The target is an ATP-binding protein from Streptomyces.

Target sequence: MATGTPMNDGADRRDAGDLEARFEGAPQDVTAARLLTDRYLDALERLAAPSEPDRRDDVLLVVTELTGNAVQYAPGPFSLRLRRTFDGVHVVVRDGNPHPPTPRPWSPADNTGSVGWHLVNALATQVSVLTGPEGKDVHVFLPW

Starting antibody Fv, with VH and VL each numbered sequentially: VH: QITLKESGPTLVKPTQTLTLTCTFSGFSLTTVFIGVSWIRQPPGKALEWLASILYNDQKYYNPSLKSRLTVTKDTSKNQVVLTMTNMDPVDTATYYCARLKIKGFDYWGQGTLVTVSS VL: DIQMTQSPSSLSTSVGDRVTITCRASQDIDILVAWYQQKPGKAPKLLIYDAVKLESGVASRFSGSGSGTDFTFTISSLQPEDVATYFCQQNFEMPLTFGQGTKLEIK

Folding the sequences together gives this model.
Amino acid sequence: MATGTPMNDGADRRDAGDLEARFEGAPQDVTAARLLTDRYLDALERLAAPSEPDRRDDVLLVVTELTGNAVQYAPGPFSLRLRRTFDGVHVVVRDGNPHPPTPRPWSPADNTGSVGWHLVNALATQVSVLTGPEGKDVHVFLPW
Amino acid sequence: QITLKESGPTLVKPTQTLTLTCTFSGFSLTTVFIGVSWIRQPPGKALEWLASILYNDQKYYNPSLKSRLTVTKDTSKNQVVLTMTNMDPVDTATYYCARLKIKGFDYWGQGTLVTVSS
Amino acid sequence: DIQMTQSPSSLSTSVGDRVTITCRASQDIDILVAWYQQKPGKAPKLLIYDAVKLESGVASRFSGSGSGTDFTFTISSLQPEDVATYFCQQNFEMPLTFGQGTKLEIK
Repeated sequence: MATGTPMNDGADRRDAGDLEARFEGAPQDVTAARLLTDRYLDALERLAAPSEPDRRDDVLLVVTELTGNAVQYAPGPFSLRLRRTFDGVHVVVRDGNPHPPTPRPWSPADNTGSVGWHLVNALATQVSVLTGPEGKDVHVFLPW
Repeated sequence: QITLKESGPTLVKPTQTLTLTCTFSGFSLTTVFIGVSWIRQPPGKALEWLASILYNDQKYYNPSLKSRLTVTKDTSKNQVVLTMTNMDPVDTATYYCARLKIKGFDYWGQGTLVTVSS
Repeated sequence: DIQMTQSPSSLSTSVGDRVTITCRASQDIDILVAWYQQKPGKAPKLLIYDAVKLESGVASRFSGSGSGTDFTFTISSLQPEDVATYFCQQNFEMPLTFGQGTKLEIK
């Protein structure tokens, strides 16, 4: 067994693995994505404890919001990726809708708005949305 | 406003230990998810990352130089210190400290040229 | 370790021209590429991060594109003050690595 020192173990973090999954875009896929994320986070916690207990719930919330938005606003397949960064977790959801998420005020009259998107931005250390003619990738970087 | 500045000797003899201090202002290394890194650039050559130290005291070192490098911080003084042992003329370079975030190195010191020569 | 290979190593062109510099990563690094400008005797300056995002205060003629392994940095209309060396850098995993640089000059 090769043993890197903790100060030089960047490559060993790949042993937690990346989560990569493709979904057909059905409503039940949101729950499936959350379950896969739970298993990924179980493995991540064995390698690196989160800095606070809420970190795990924040990742699960972001995955649920991003995959839910894909199911609701981007008919067709979507994919989910998670990987560890040097100080957190990187979540990517790719869908077929080339329009970026649109923040809008929550309205009590018809209960509409981008509450989930505002929450994603509040939890993330960084958000990047890449759009093209065939869809978009939503990148969210979360603390761990 | 955010600034970083490198200080230390500009001339070092072969085999000596180099100690460089990065003094920064406008941010604290107690702020979550921020780090300070050391990067060097030999004259006319590419940048080479040496080491990083994060707000939570996690440290990372360039594997090719790991046995020669130590990075520490003093958060009360806003300082990060690099120590590099057994200096050799091939280590002649400009040494920078820079603030590390997930997006990259957003603020850099002006750099200090360190010449390793008899 | 992830190697970043830039092309070209040097480029000489005219004011007003479109400039394209490419960077290839030795493995998939998603969007975690930054681009820096370095003028002689000065420290690098961050221009582009996450492959495509413009750093605050950076002129809009600079842009980036790509994901995975192939990345492009573009100056839409070259200005005299853009004479510098440009570097890509991966921020995907330790050890952090830089491209060898592209020296840009005006004819």

All structures and binding outcomes here are computed predictions, untested by experiment.

## Trial 1: VL Asp30Tyr

Problem: What happens when VL Asp30Tyr puts an aromatic ring in place of an acid in CDR-L1?

Solution: Predicted binding is sharply reduced, and the starting design remains the incumbent. Asp30 forms a salt bridge with target Arg81 and rests against target His90. The variant cannot be placed reliably, but losing the charge pair is a likely cost.

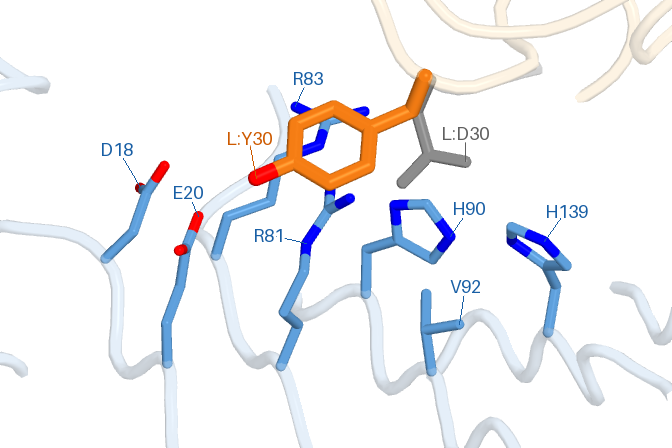
VL Asp30Tyr is laid onto the earlier pose, with the old side chain gray, the new one orange and target residues, including Arg81, Arg83 and His90, blue. Each close-up shows one of several predicted models, with close polar atoms joined by dashes; only those that persist from model to model count as bonds in the text.

## Trial 2: VH Ile102Met

Problem: Is one hydrophobic residue as good as another in the CDR-H3 swap VH Ile102Met?

Solution: The variant ranks far worse and is dropped. Ile102 nestles against target Thr85, Phe86, Gln126 and Phe141. No dependable pose emerges for methionine, so we can only infer that a compact, branched side chain fits better than a long, flexible one.

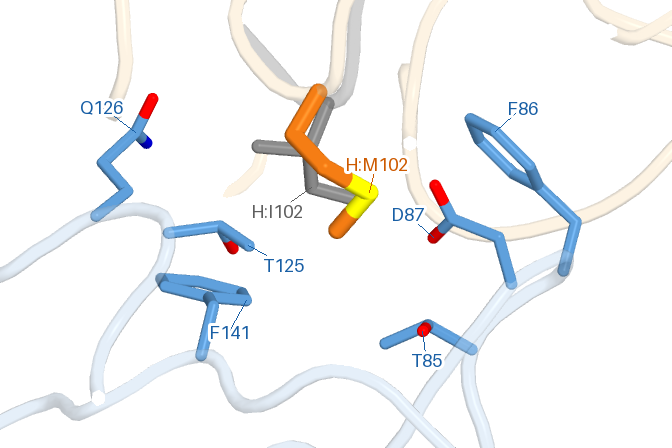
VH Ile102Met is overlaid on the earlier pose beside target Thr85, Phe86, Gln126 and Phe141.

## Trial 3: VH Leu100Gln

Problem: How does CDR-H3 respond to the polar amide of VH Leu100Gln?

Solution: The calculation strongly disfavors it, so leucine stays. Leu100 lies against target Phe86, while glutamine leaves the binding geometry uncertain. An amide is probably a poor partner for that nonpolar ring.

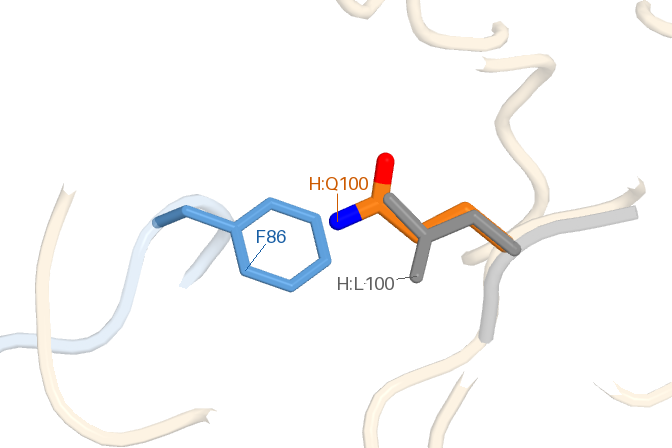
VH Leu100Gln is shown with target Phe86.

## Trial 4: VL Phe92Leu

Problem: VL Phe92Leu trades a ring in CDR-L3 for a smaller, branched side chain. Which way does the ranking go?

Solution: Predicted binding is greatly improved, making this the incumbent. Phe92 leans on target Arg83 and hydrogen-bonds to it through the backbone. Leu92 contacts both Arg83 and Thr85 of the target and makes a backbone-to-backbone hydrogen bond with Phe86. VL Asp28 also gains salt bridges to target Arg81 and Arg83, plus a backbone hydrogen bond to the latter. The smaller residue may let both loops settle more closely.

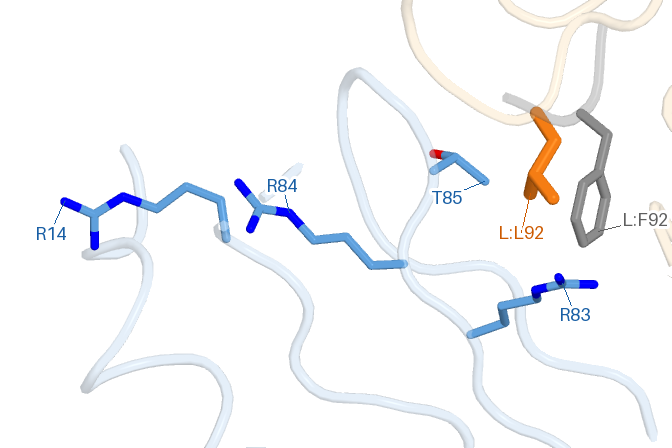
VL Phe92Leu appears beside target Arg83, Arg84 and Thr85.

## Trial 5: VL Asp30Ser

Problem: What does a small, neutral side chain do in CDR-L1, as in VL Asp30Ser?

Solution: It scores below the incumbent and is set aside. Serine gives up the salt bridge to target Arg81 and only grazes target Arg83, His90 and His139. VL Asp28 also loses its bridge to Arg83, and new contacts from VL Ile31 and Lys53 evidently do not compensate. Together with the tyrosine result, this suggests that position 30 needs its charge.

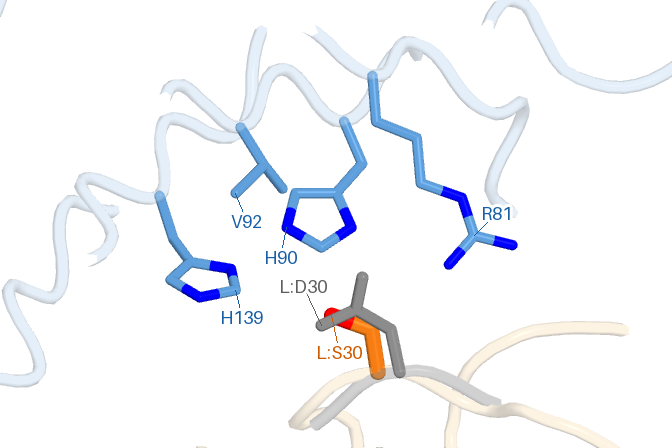
VL Asp30Ser is drawn with target Arg81, His90, Val92 and His139.

## Trial 6: VL Lys53Gln

Problem: VL Lys53Gln removes a positive charge from CDR-L2. Does it matter?

Solution: The design ranks better and takes over as incumbent. Lysine only skims target Ser128 and Val129, whereas glutamine sits against Ser128. A shorter, neutral amide plausibly suits this uncharged stretch of strand.

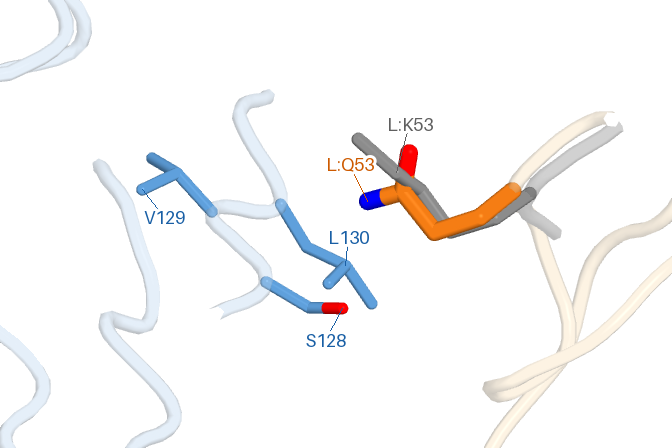
VL Lys53Gln is shown alongside target Ser128, Val129 and Leu130.

## Trial 7: VH Lys59Glu

Problem: What follows from reversing a charge in CDR-H2 with VH Lys59Glu?

Solution: Predicted binding is essentially unchanged, and the incumbent keeps lysine. Neither residue makes lasting contact with the target, which probably explains the indifference.

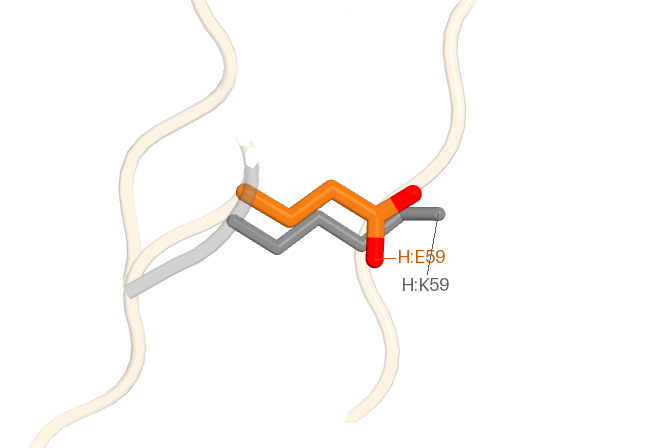
VH Lys59Glu is shown with no target residue near enough to draw.

## Trial 8: VL Leu92Glu

Problem: How does an acid fare in CDR-L3 when the swap is VL Leu92Glu?

Solution: It ranks worse, so leucine is retained. Glutamate forms a salt bridge with target Arg83 but gives up leucine's contact with Thr85 and the backbone bond to Phe86. VL Asp28 also loses its links to target Arg81 and Arg83. The new charge pair seems to be worth less than the contacts it replaces.

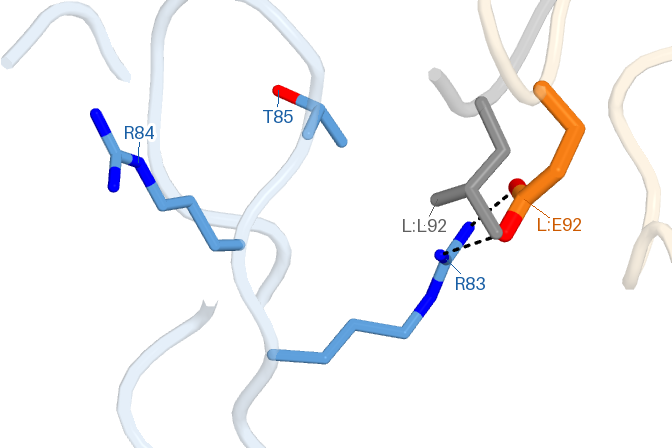
VL Leu92Glu is pictured with target Arg83, Arg84 and Thr85.

## Trial 9: VL Met94Tyr

Problem: Does the aromatic ring of VL Met94Tyr help or hinder in CDR-L3?

Solution: Predicted binding is reduced, and the incumbent stands. Methionine presses against target Phe86, which tyrosine hardly reaches, although VL Asn91 now contacts it. A flexible chain may follow the surface of Phe86 better than a rigid ring can.

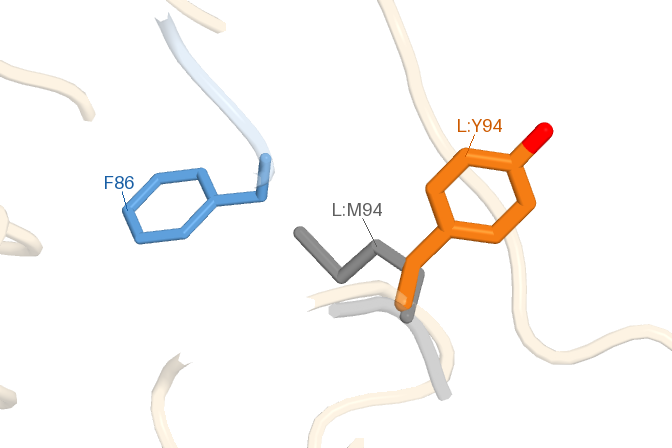
VL Met94Tyr appears next to target Phe86.

## Trial 10: VL Asn91Arg

Problem: VL Asn91Arg puts a long, positive side chain into CDR-L3. What would you expect?

Solution: The variant scores far below the incumbent and is discarded. Asparagine just brushes target Phe86, while arginine reaches target Phe141. However, VH Ile102 loses its packing against target Thr85 and Phe86, and VL Leu92 also lets go of Thr85. Arginine appears to crowd its neighbours out of position.

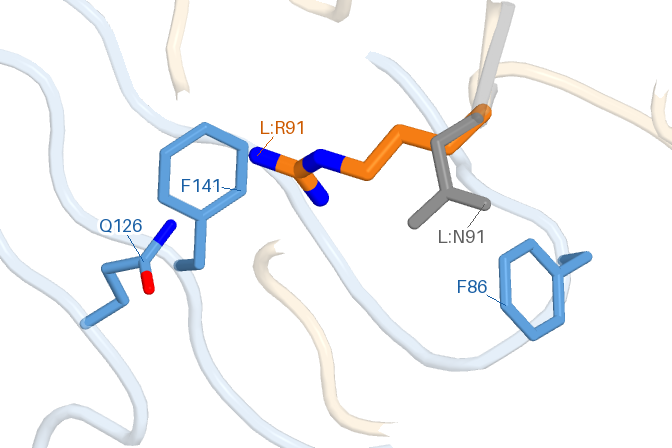
VL Asn91Arg is drawn among target Phe86, Gln126 and Phe141.

## Trial 11: VL Leu96Phe

Problem: What comes of enlarging a hydrophobic CDR-L3 residue with VL Leu96Phe?

Solution: The swap is heavily disfavored by the calculation and is not kept. Leu96 has no persistent target contact. Phenylalanine meets target Phe86, but VL Leu92 loses its contact with Thr85. The added bulk may distort the loop, though these contacts alone do not explain so large a drop.

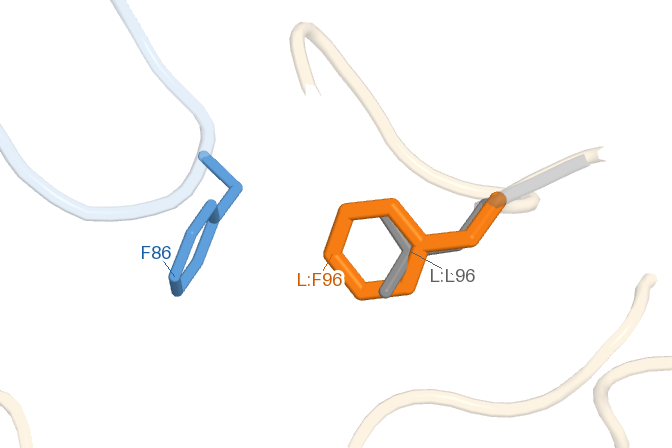
VL Leu96Phe is shown near target Phe86, with the old binder laid onto the new pose.

## Trial 12: VL Asp50Ala

Problem: VL Asp50Ala trims a CDR-L2 acid to a methyl group. Where does it rank?

Solution: It falls below the incumbent, so aspartate stays. Asp50 hydrogen-bonds to target Gln126 and Ser128 and lies against Ser128 and Phe141. Alanine's side chain cannot form those bonds and makes only glancing contact. VL Gln53 picks up a hydrogen bond to Ser128, apparently too little to cover the loss.

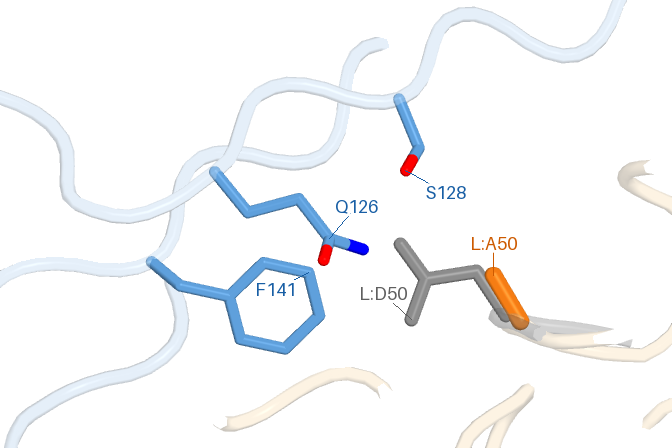
VL Asp50Ala is pictured beside target Gln126, Ser128 and Phe141.

## Trial 13: VH Phe33Gly

Problem: What happens when VH Phe33Gly removes a CDR-H1 side chain altogether?

Solution: Predicted binding is improved, and the variant becomes the incumbent. Phe33 rests on target Asp87, Thr125 and Pro143, while glycine only just meets Asp87 and Thr125. The contacts do not account for the gain. Perhaps the ring is awkward beside charged Asp87, or glycine lets the loop relax.

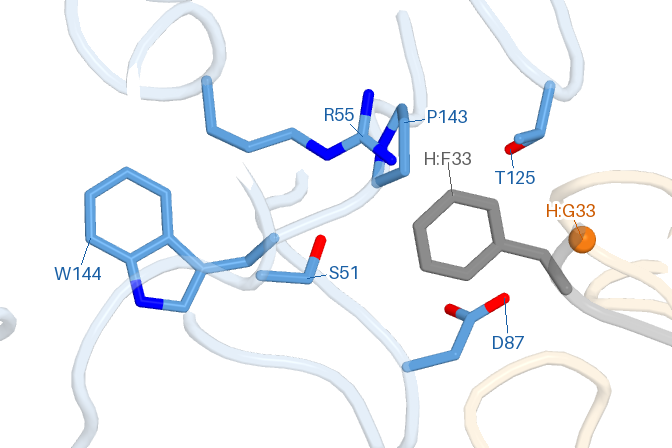
VH Phe33Gly is shown with target residues including Asp87, Thr125 and Pro143.

## Trial 14: VL Leu92Asp

Problem: How does the shorter acid behave in CDR-L3, in VL Leu92Asp?

Solution: It ranks about level with the incumbent, which keeps leucine. Aspartate trades leucine's packing for a salt bridge to target Arg83, while VL Asp28 loses its own bridge to that residue. VL Asp30 gains contact with Arg83, and VL Gln53 bonds to the backbone of target Val129. Like leucine, and unlike phenylalanine or glutamate, aspartate supports the backbone bond to target Phe86, which may matter more than charge here.

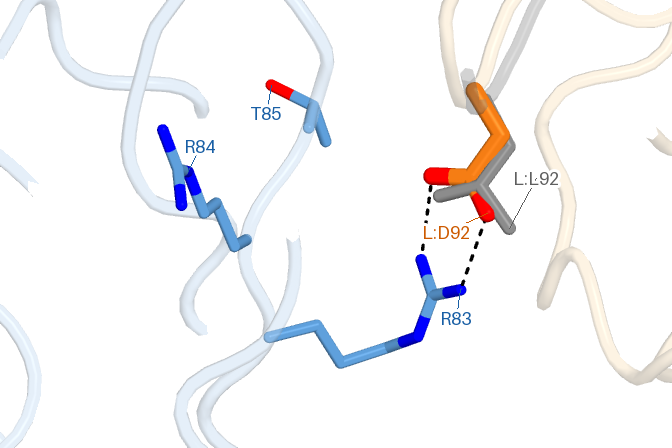
VL Leu92Asp appears with target Arg83, Arg84 and Thr85.

## Trial 15: VH Tyr60Lys

Problem: VH Tyr60Lys replaces a CDR-H2 phenol with a flexible amine. What is the effect?

Solution: The calculation has no clear preference, and tyrosine remains. Tyr60 hydrogen-bonds to the backbone of target Phe86, whereas lysine finds no stable partner on the target. That bond seems to contribute little.

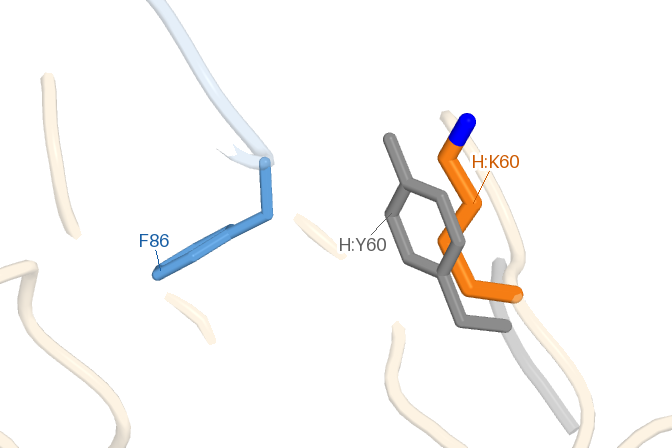
VH Tyr60Lys is drawn with target Phe86.

## What the target wants

The best design overall carries VL Phe92Leu, VL Lys53Gln and VH Phe33Gly. It ranks far above the start, and its interface is predicted with confidence.

Final sequence: VH: QITLKESGPTLVKPTQTLTLTCTFSGFSLTTVGIGVSWIRQPPGKALEWLASILYNDQKYYNPSLKSRLTVTKDTSKNQVVLTMTNMDPVDTATYYCARLKIKGFDYWGQGTLVTVSS VL: DIQMTQSPSSLSTSVGDRVTITCRASQDIDILVAWYQQKPGKAPKLLIYDAVQLESGVASRFSGSGSGTDFTFTISSLQPEDVATYFCQQNLEMPLTFGQGTKLEIK

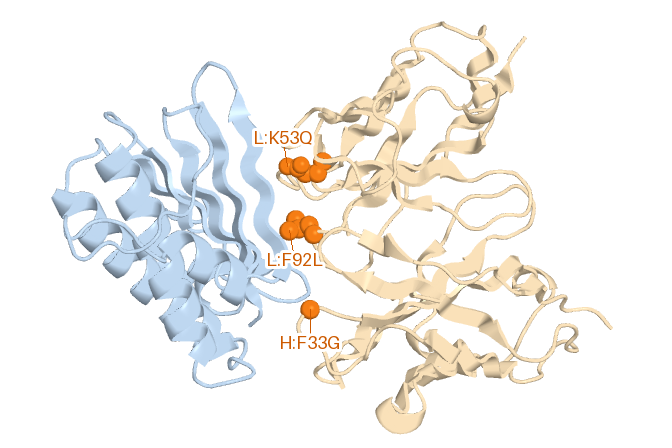
The whole final complex shows the target in pale blue and the binder in pale orange, with side chains that differ from the start as orange spheres.

The predictions favor closely fitted aliphatic side chains around target Thr85, Phe86 and Phe141, supplied by VH Leu100, VH Ile102 and VL Met94. At VL 92 they favor a residue compatible with the backbone bond to Phe86, either leucine or aspartate.

Around this core, they favor acids facing target Arg81 and Arg83, namely VL Asp30 and, judging from contacts alone, VL Asp28. Along the target strand bearing Gln126 and Ser128, they prefer hydrogen bonds from VL Asp50 and glutamine over lysine at VL 53. Glycine is preferred to phenylalanine at VH 33, while VH 59 and 60 tolerate the swaps tried.

The calculation disfavors removing the acid at VL 30 or 50, putting glutamine at VH 100 or methionine at VH 102, and placing longer or bulkier residues at VL 91, 92, 94 or 96. Several of these swaps gain a contact while their neighbours lose others, so each is best judged across the whole modelled interface.